# Designing a minibinder against a Leuconostoc carbohydrate-binding domain protein

The target is a carbohydrate-binding domain-containing protein from Leuconostoc mesenteroides.

Target sequence: MTDTTSNTLNASTGNTSNITFNSSSATITGDGATSDGNTVTISEAGTYNIEGTATDAQIIVNAPVTAAVKLVFNNVDLANQIGAVLNGNQFGSLAIEVVGTNNITTSVVVEDEESLDTINPNGAIYANGDLTIDGDGTLNISSTMNGISSDGTLTINSGTLNITKSYEALEGEIVLISQ

Starting binder: MVKINAYSKEFDDIKVQPAAANKKSKEVVIVFRDKDGKIVDVKKIPSDKKAREFTEEDLEEIYEEYKKER

Structure prediction before any mutation:
Amino acid sequence: MTDTTSNTLNASTGNTSNITFNSSSATITGDGATSDGNTVTISEAGTYNIEGTATDAQIIVNAPVTAAVKLVFNNVDLANQIGAVLNGNQFGSLAIEVVGTNNITTSVVVEDEESLDTINPNGAIYANGDLTIDGDGTLNISSTMNGISSDGTLTINSGTLNITKSYEALEGEIVLISQ
Amino acid sequence: MVKINAYSKEFDDIKVQPAAANKKSKEVVIVFRDKDGKIVDVKKIPSDKKAREFTEEDLEEIYEEYKKER
Repeated sequence: MTDTTSNTLNASTGNTSNITFNSSSATITGDGATSDGNTVTISEAGTYNIEGTATDAQIIVNAPVTAAVKLVFNNVDLANQIGAVLNGNQFGSLAIEVVGTNNITTSVVVEDEESLDTINPNGAIYANGDLTIDGDGTLNISSTMNGISSDGTLTINSGTLNITKSYEALEGEIVLISQ
Repeated sequence: MVKINAYSKEFDDIKVQPAAANKKSKEVVIVFRDKDGKIVDVKKIPSDKKAREFTEEDLEEIYEEYKKER
């Protein structure tokens, strides 16, 4: 046995964990994340594979400022009626790899764009720092706020982003889009 | 390959899309896509407008400048 992928992941990038949303409570295997219903908090470096469907989902990244965190959106269908689906609050680096077809929806009421400037998180996907989007999948976003919002550099390396409803579709201090 | 589908307007088989707002530089990132969705150019345009506030007239002017550079 000369090559196993699990050894490589754990040795170099932290945890490798799986998060499955469902109609009642997200289930988690592996370390670095906990759930309270469909609110999942990621508190350690690692790769977190995420799948499933929920209408009241929230993912909070609240990891050390030295932590490299990678989220793999693998055919998720997640909605939230009161705020963001992803709140990247604290981390060292944050990346989202998009695999398959993913749907992210918010329905929180925002009366106007001026109100949005005072809301935090202010996107369906939000990062309080740099955010990178990778992967060859599709990410469909329908947001009552911004689509993807970063308080740093938002880098889009690959993937298909369909943002059918939003204030700003993409927002950051700087937004970099690969050709 | 990157594809971003959001508000855009099409001129001569080129889709002109105000794809992103850069808060730090007060710029809008304009993506030009061909009929297959492939990004063929990306430009940053100084603007006080948010990306979603660009009208068809604004995008037509941007396309006309793009066309002159070819």

All structures and changes in binding described here come from computation, not from experiment.

## 1. K15I

What does K15I do at binder Lys15, a strand residue with no lasting target contact?

Prediction: This candidate is predicted to bind far better and becomes the template. Ile15 makes no lasting contact either. Elsewhere, binder Lys50 gains a salt bridge to target Asp117, while binder Ile4 leaves Leu170. Isoleucine favors strands, so it may steady the binder's fold.

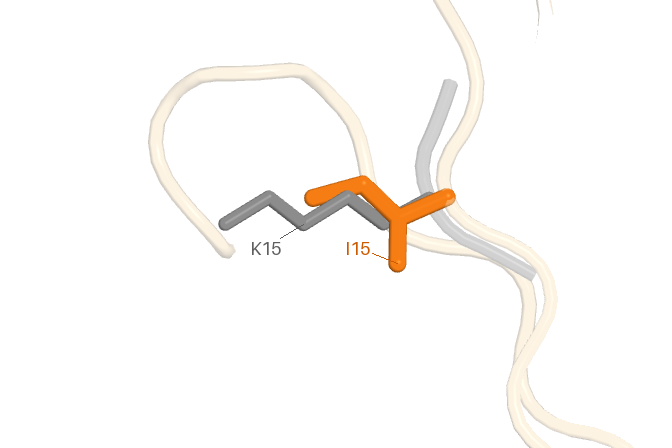
K15I, with no target residue near enough to draw; close-ups show old side chains in gray, new ones in orange and target residues in blue. Here and below, any dashes link polar atoms that lie close in one sampled model; some don't hold up in repeat predictions, and the text doesn't count them.

## 2. V2I and K23H

Binder Val2 rests against target Ile156, Asn157, Ser158 and Ser178. Binder Lys23 forms a salt bridge with Asp151, touches Glu171 and makes backbone hydrogen bonds with Gly172 and Glu173. How do V2I and K23H fare together?

Prediction: The pair is predicted to bind much worse and is dropped. Ile2 touches Ile156 and Ile177, and neighboring binder residues lose backbone bonds to Gly159 and Leu161. His23 hydrogen-bonds to Glu171 but loses Asp151 and Glu173. Weaker backbone pairing may be responsible, though neither mutation can be singled out.

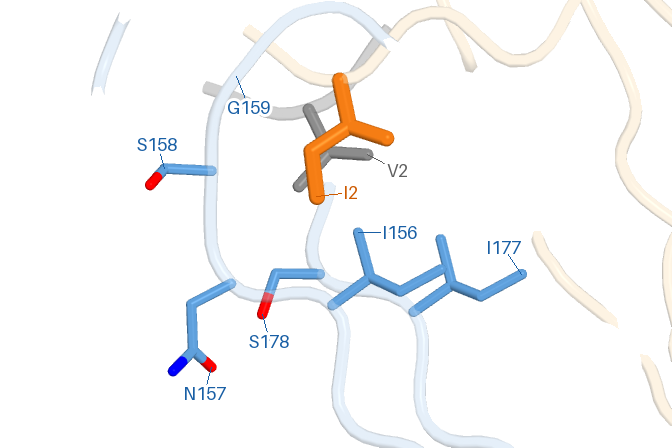
V2I beside target Ile156, Asn157, Ser158, Ile177 and Ser178.

## 3. F54L

Binder Phe54 sits in a loop without steady target contact. What follows from F54L?

Prediction: F54L is predicted to impair binding severely, so Phe54 stays. Leu54 also makes no steady contact, leaving the loss unexplained by the interface. The aromatic ring may support the binder's own structure.

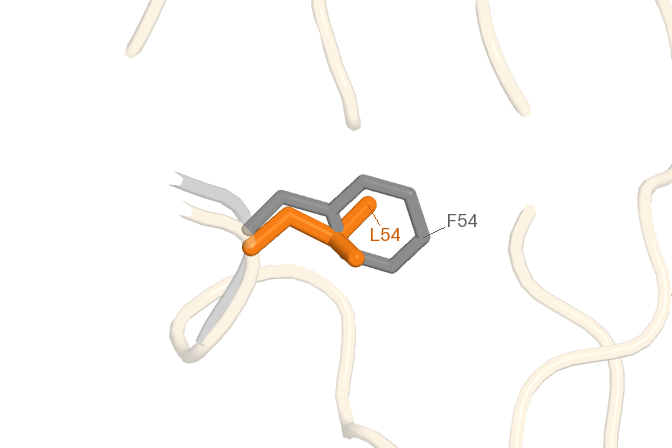
F54L, with no target residue within drawing range.

## 4. I4L

Binder Ile4, in the first strand, lies against target Ile177. How does its isomer perform in I4L?

Prediction: The candidate is predicted to bind far worse, and Ile4 is retained. Leu4 touches Leu161 and Leu170 instead of Ile177. Both side chains are hydrophobic, so isoleucine's shape or stronger preference for strands probably matters.

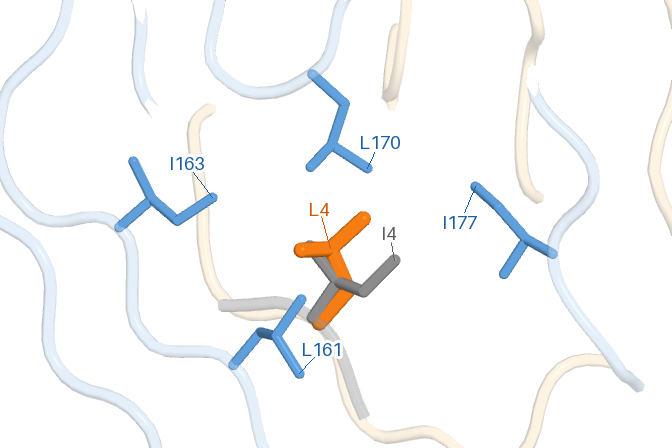
I4L among target Leu161, Ile163, Leu170 and Ile177.

## 5. N22Y

Binder Asn22, in the third strand, touches target Ile174 and hydrogen-bonds to the Val175 backbone. What happens with N22Y?

Prediction: N22Y is predicted to impair binding and is set aside. Tyr22 keeps that bond and spreads across Glu173, Ile174 and Val175. However, binder Lys24 trades its backbone bond with Glu173 for a salt bridge, and Lys50 loses Asp117. The ring may displace the following loop.

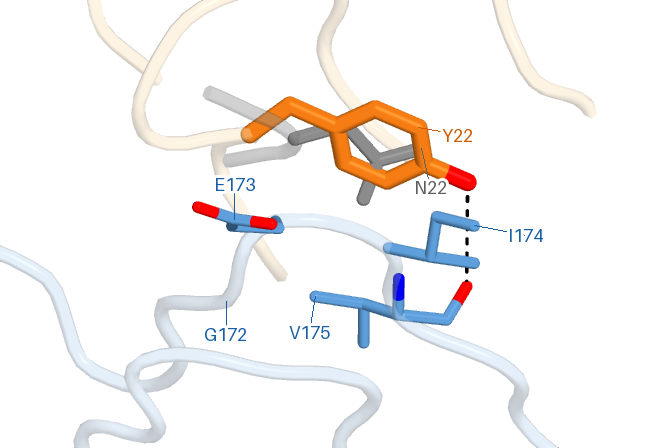
N22Y next to target Gly172, Glu173, Ile174 and Val175.

## 6. K23H and R52S

Binder Lys23 links to target Asp151 and Glu171 through Glu173. Binder Arg52, in another loop, forms a salt bridge with Glu113 and contacts Tyr167 and Glu168. What comes of combining K23H and R52S?

Prediction: This candidate is predicted to bind much worse and is discarded. It cannot be placed reliably on the target, so its contacts are unknown. Removing positive charge at both sites may weaken attraction to this acidic surface, but the individual effects cannot be separated.

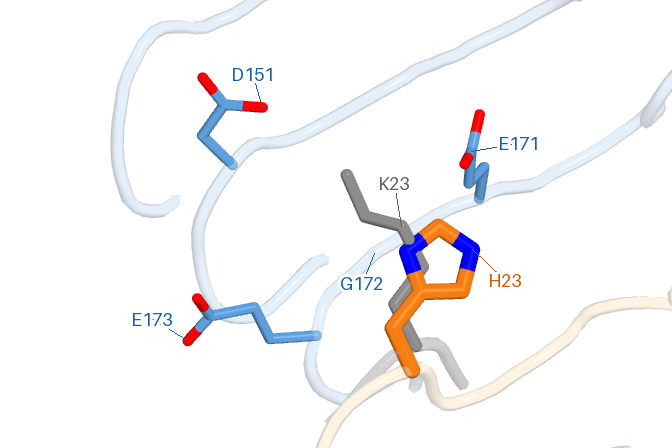
K23H near target Asp151, Glu171, Gly172 and Glu173.

## 7. R52H

What does R52H do to binder Arg52's hold on target Glu113, Tyr167 and Glu168?

Prediction: R52H is predicted to improve binding and joins the template. His52 touches the same residues and hydrogen-bonds to both glutamates, while binder Lys50 takes over the salt bridge to Glu113. A compact polar ring seems to suit this site, perhaps by leaving room for the lysine.

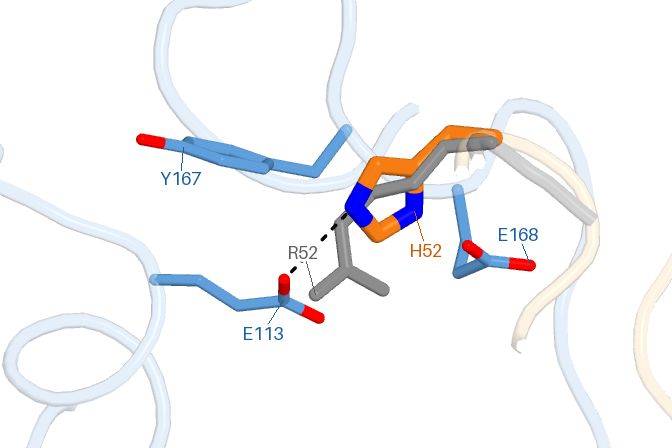
R52H with target Glu113, Tyr167 and Glu168.

## 8. A21K

Binder Ala21 touches target Glu168 and pairs its backbone with Leu170 and Gly172. What is the effect of A21K?

Prediction: Binding is predicted to be far worse, and Ala21 stays. No dependable binding position emerges. Despite the acidic residues nearby, lysine is probably too long for a spot where the backbones meet so closely.

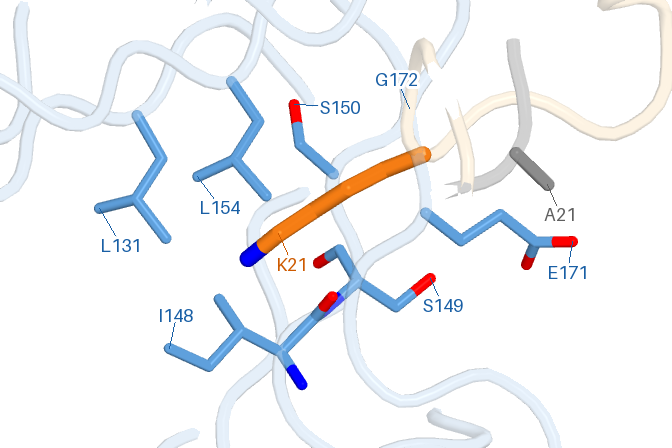
A21K laid onto the template's pose, near target Leu131, Ile148, Ser149, Ser150, Leu154, Glu171 and Gly172.

## 9. K9Y and Q17L

Binder strand residues Lys9 and Gln17 have no persistent target contacts. How does the binder respond to K9Y with Q17L?

Prediction: The pair is predicted to bind better, and both mutations are carried forward. Neither new side chain steadily touches the target. Binder Ala19 gains a backbone bond with Leu170 and Val42 meets Gln179, while Ile4 loses Ile177 and Val40 its bond to Gln179. The strands may settle more favorably, though either mutation could be responsible.

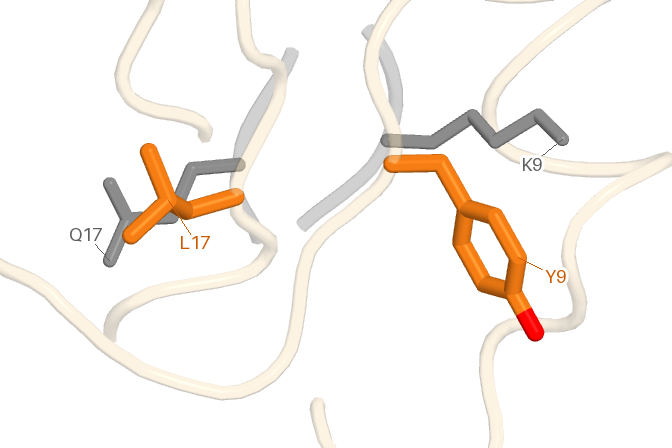
K9Y and Q17L, with no target residue close enough to show.

## 10. E60K

Binder Glu60 lies in the helix and has no regular target contact. What does the charge reversal E60K do?

Prediction: Predicted binding is about the same, and the template stands. Lys60 makes no regular contact either, so its charge is probably too remote to matter.

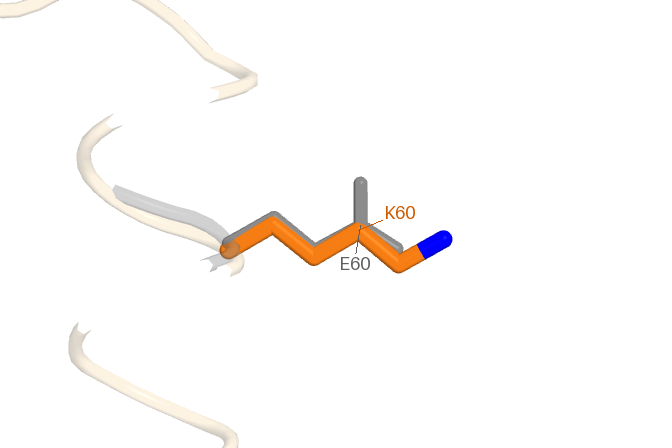
E60K, with no target residue nearby to draw.

## 11. K23L

Binder Lys23 has a salt bridge to target Asp151 and backbone bonds to Gly172 and Glu173. How does K23L compare?

Prediction: This candidate is predicted to bind about as well and is not adopted. Leu23 loses the salt bridge but still touches Glu171 and keeps the backbone bonds. The charge therefore appears dispensable.

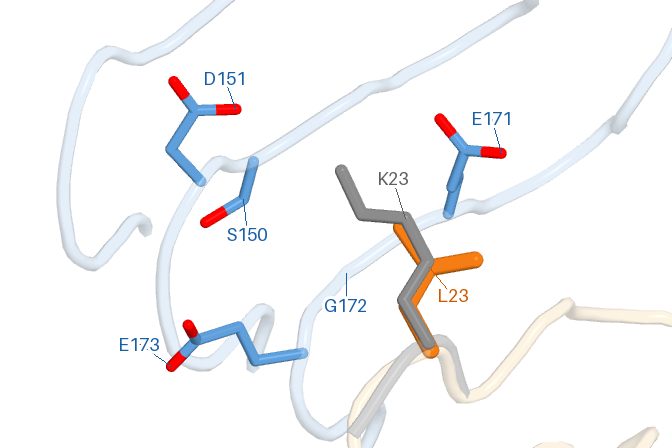
K23L alongside target Asp151, Glu171, Gly172 and Glu173.

## 12. K23N

What if K23N puts a short polar side chain in place of the binder lysine that reaches target Asp151?

Prediction: K23N is predicted to leave binding essentially unchanged, so Lys23 remains. Asn23 hydrogen-bonds to Glu171 and preserves the backbone pairing with Gly172 and Glu173. That pairing, shared by lysine, leucine and asparagine, seems to matter more than the side chain.

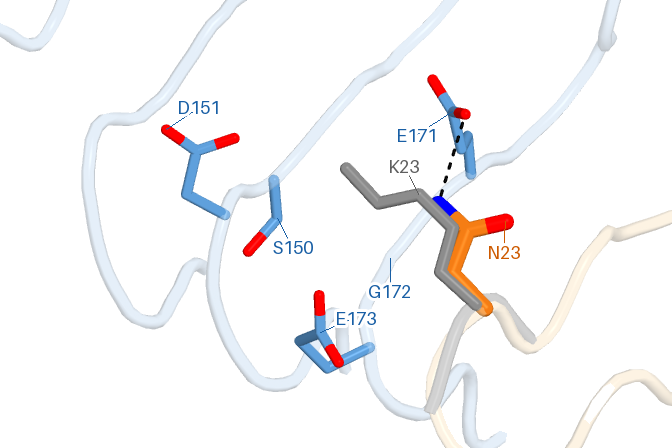
K23N facing target Asp151, Glu171, Gly172 and Glu173.

## 13. E53K

Binder Glu53, in a loop, sits near the like charge of target Glu113. What does E53K change?

Prediction: Little changes in predicted binding, and the template keeps Glu53. Lys53 does form a salt bridge with Glu113. That glutamate already has binder Lys50 and His52 as partners, so another may add little.

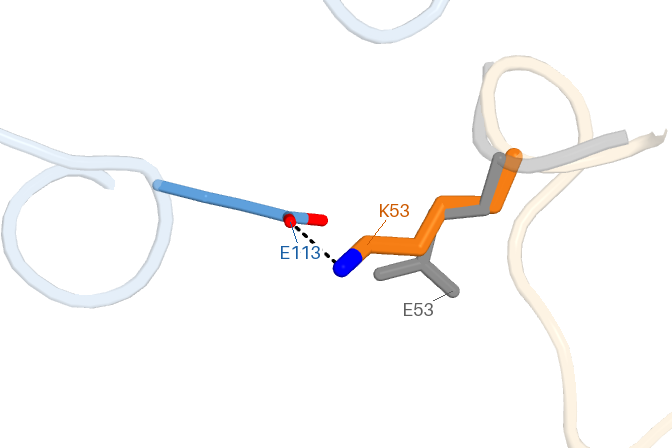
E53K beside target Glu113.

## 14. A20L

Binder Ala20 nestles against target Leu170 and Val175. What results from the larger hydrophobic side chain of A20L?

Prediction: A20L is predicted to impair binding greatly and is rejected. Leu20 lies against Glu168 and Glu171 and takes over binder Ala21's backbone bonds to Leu170 and Gly172. The strand appears to slip out of register, probably because leucine cannot fit where alanine sat.

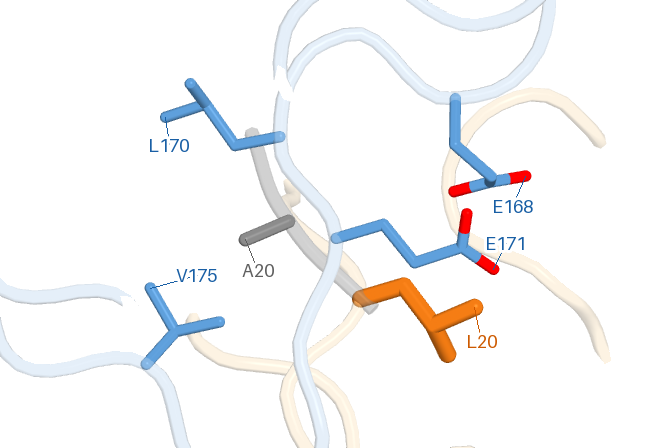
A20L near target Glu168, Leu170, Glu171 and Val175.

## 15. A19W

Binder Ala19 makes a backbone hydrogen bond with target Leu170. How does A19W fare?

Prediction: The candidate is predicted to bind far worse, so Ala19 is kept. Trp19 presses against Leu170 and Ile177, but the backbone bond disappears, as do those from binder Lys23 and Lys24 to Glu173. The bulky ring likely pushes the strand out of position.

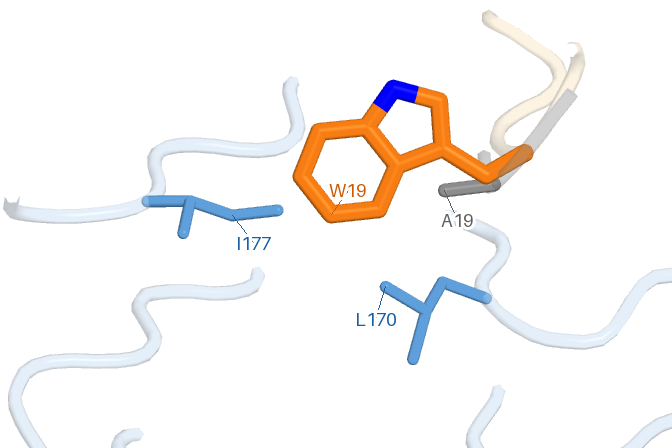
A19W against target Leu170 and Ile177.

## 16. V31A

Binder Val31, in the fourth strand, only grazes target Ile177. What does shortening it with V31A do?

Prediction: V31A is predicted to impair binding sharply and is not kept. Ala31 has no steady target contact, and binder Ile4 shifts from Leu170 to Leu161 and Ile177. Valine may brace the binder's strands, since its slight target contact hardly explains the loss.

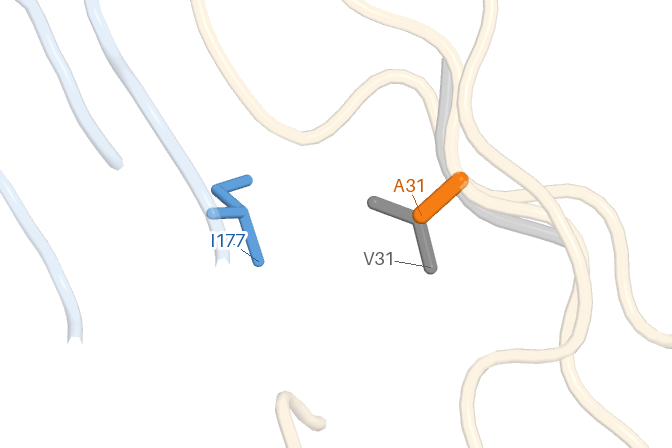
V31A near target Ile177.

## What does this target want from a binder?

The best design carries K9Y, K15I, Q17L and R52H, and is predicted to bind far better than the starting binder.

Final sequence: MVKINAYSYEFDDIIVLPAAANKKSKEVVIVFRDKDGKIVDVKKIPSDKKAHEFTEEDLEEIYEEYKKER

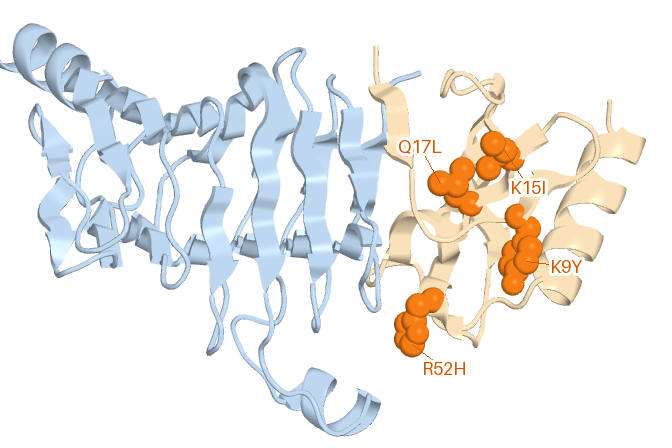
The final complex, with the target in pale blue, the binder in pale orange and the side chains that differ from the start as orange spheres.

The predictions favor a binder that pairs its backbone with the target's strands. Binder Met1, Lys3 and Asn5 hydrogen-bond along target Gly159 to Ile163, while residues 19 to 24 follow Leu170 to Val175. These stretches do best with Val2 retained, isoleucine at 4, small alanines at 19 to 21 and asparagine at 22. Position 23 accepts lysine, leucine or asparagine, all of which preserve its backbone bonds.

Beside target Glu113, Tyr167 and Glu168, the predictions favor histidine at binder position 52, with Lys50 supplying a salt bridge. Extra positive charge at 53 or 60 brings no clear gain. Away from the interface, they favor isoleucine at 15 and the combination of Tyr9 and Leu17, possibly because these support the fold.

The changes to avoid are bulky side chains at 19 to 22, leucine at 4, and trimming Val31 or Phe54. Extra side-chain contact is not predicted to pay when it comes at the cost of backbone pairing.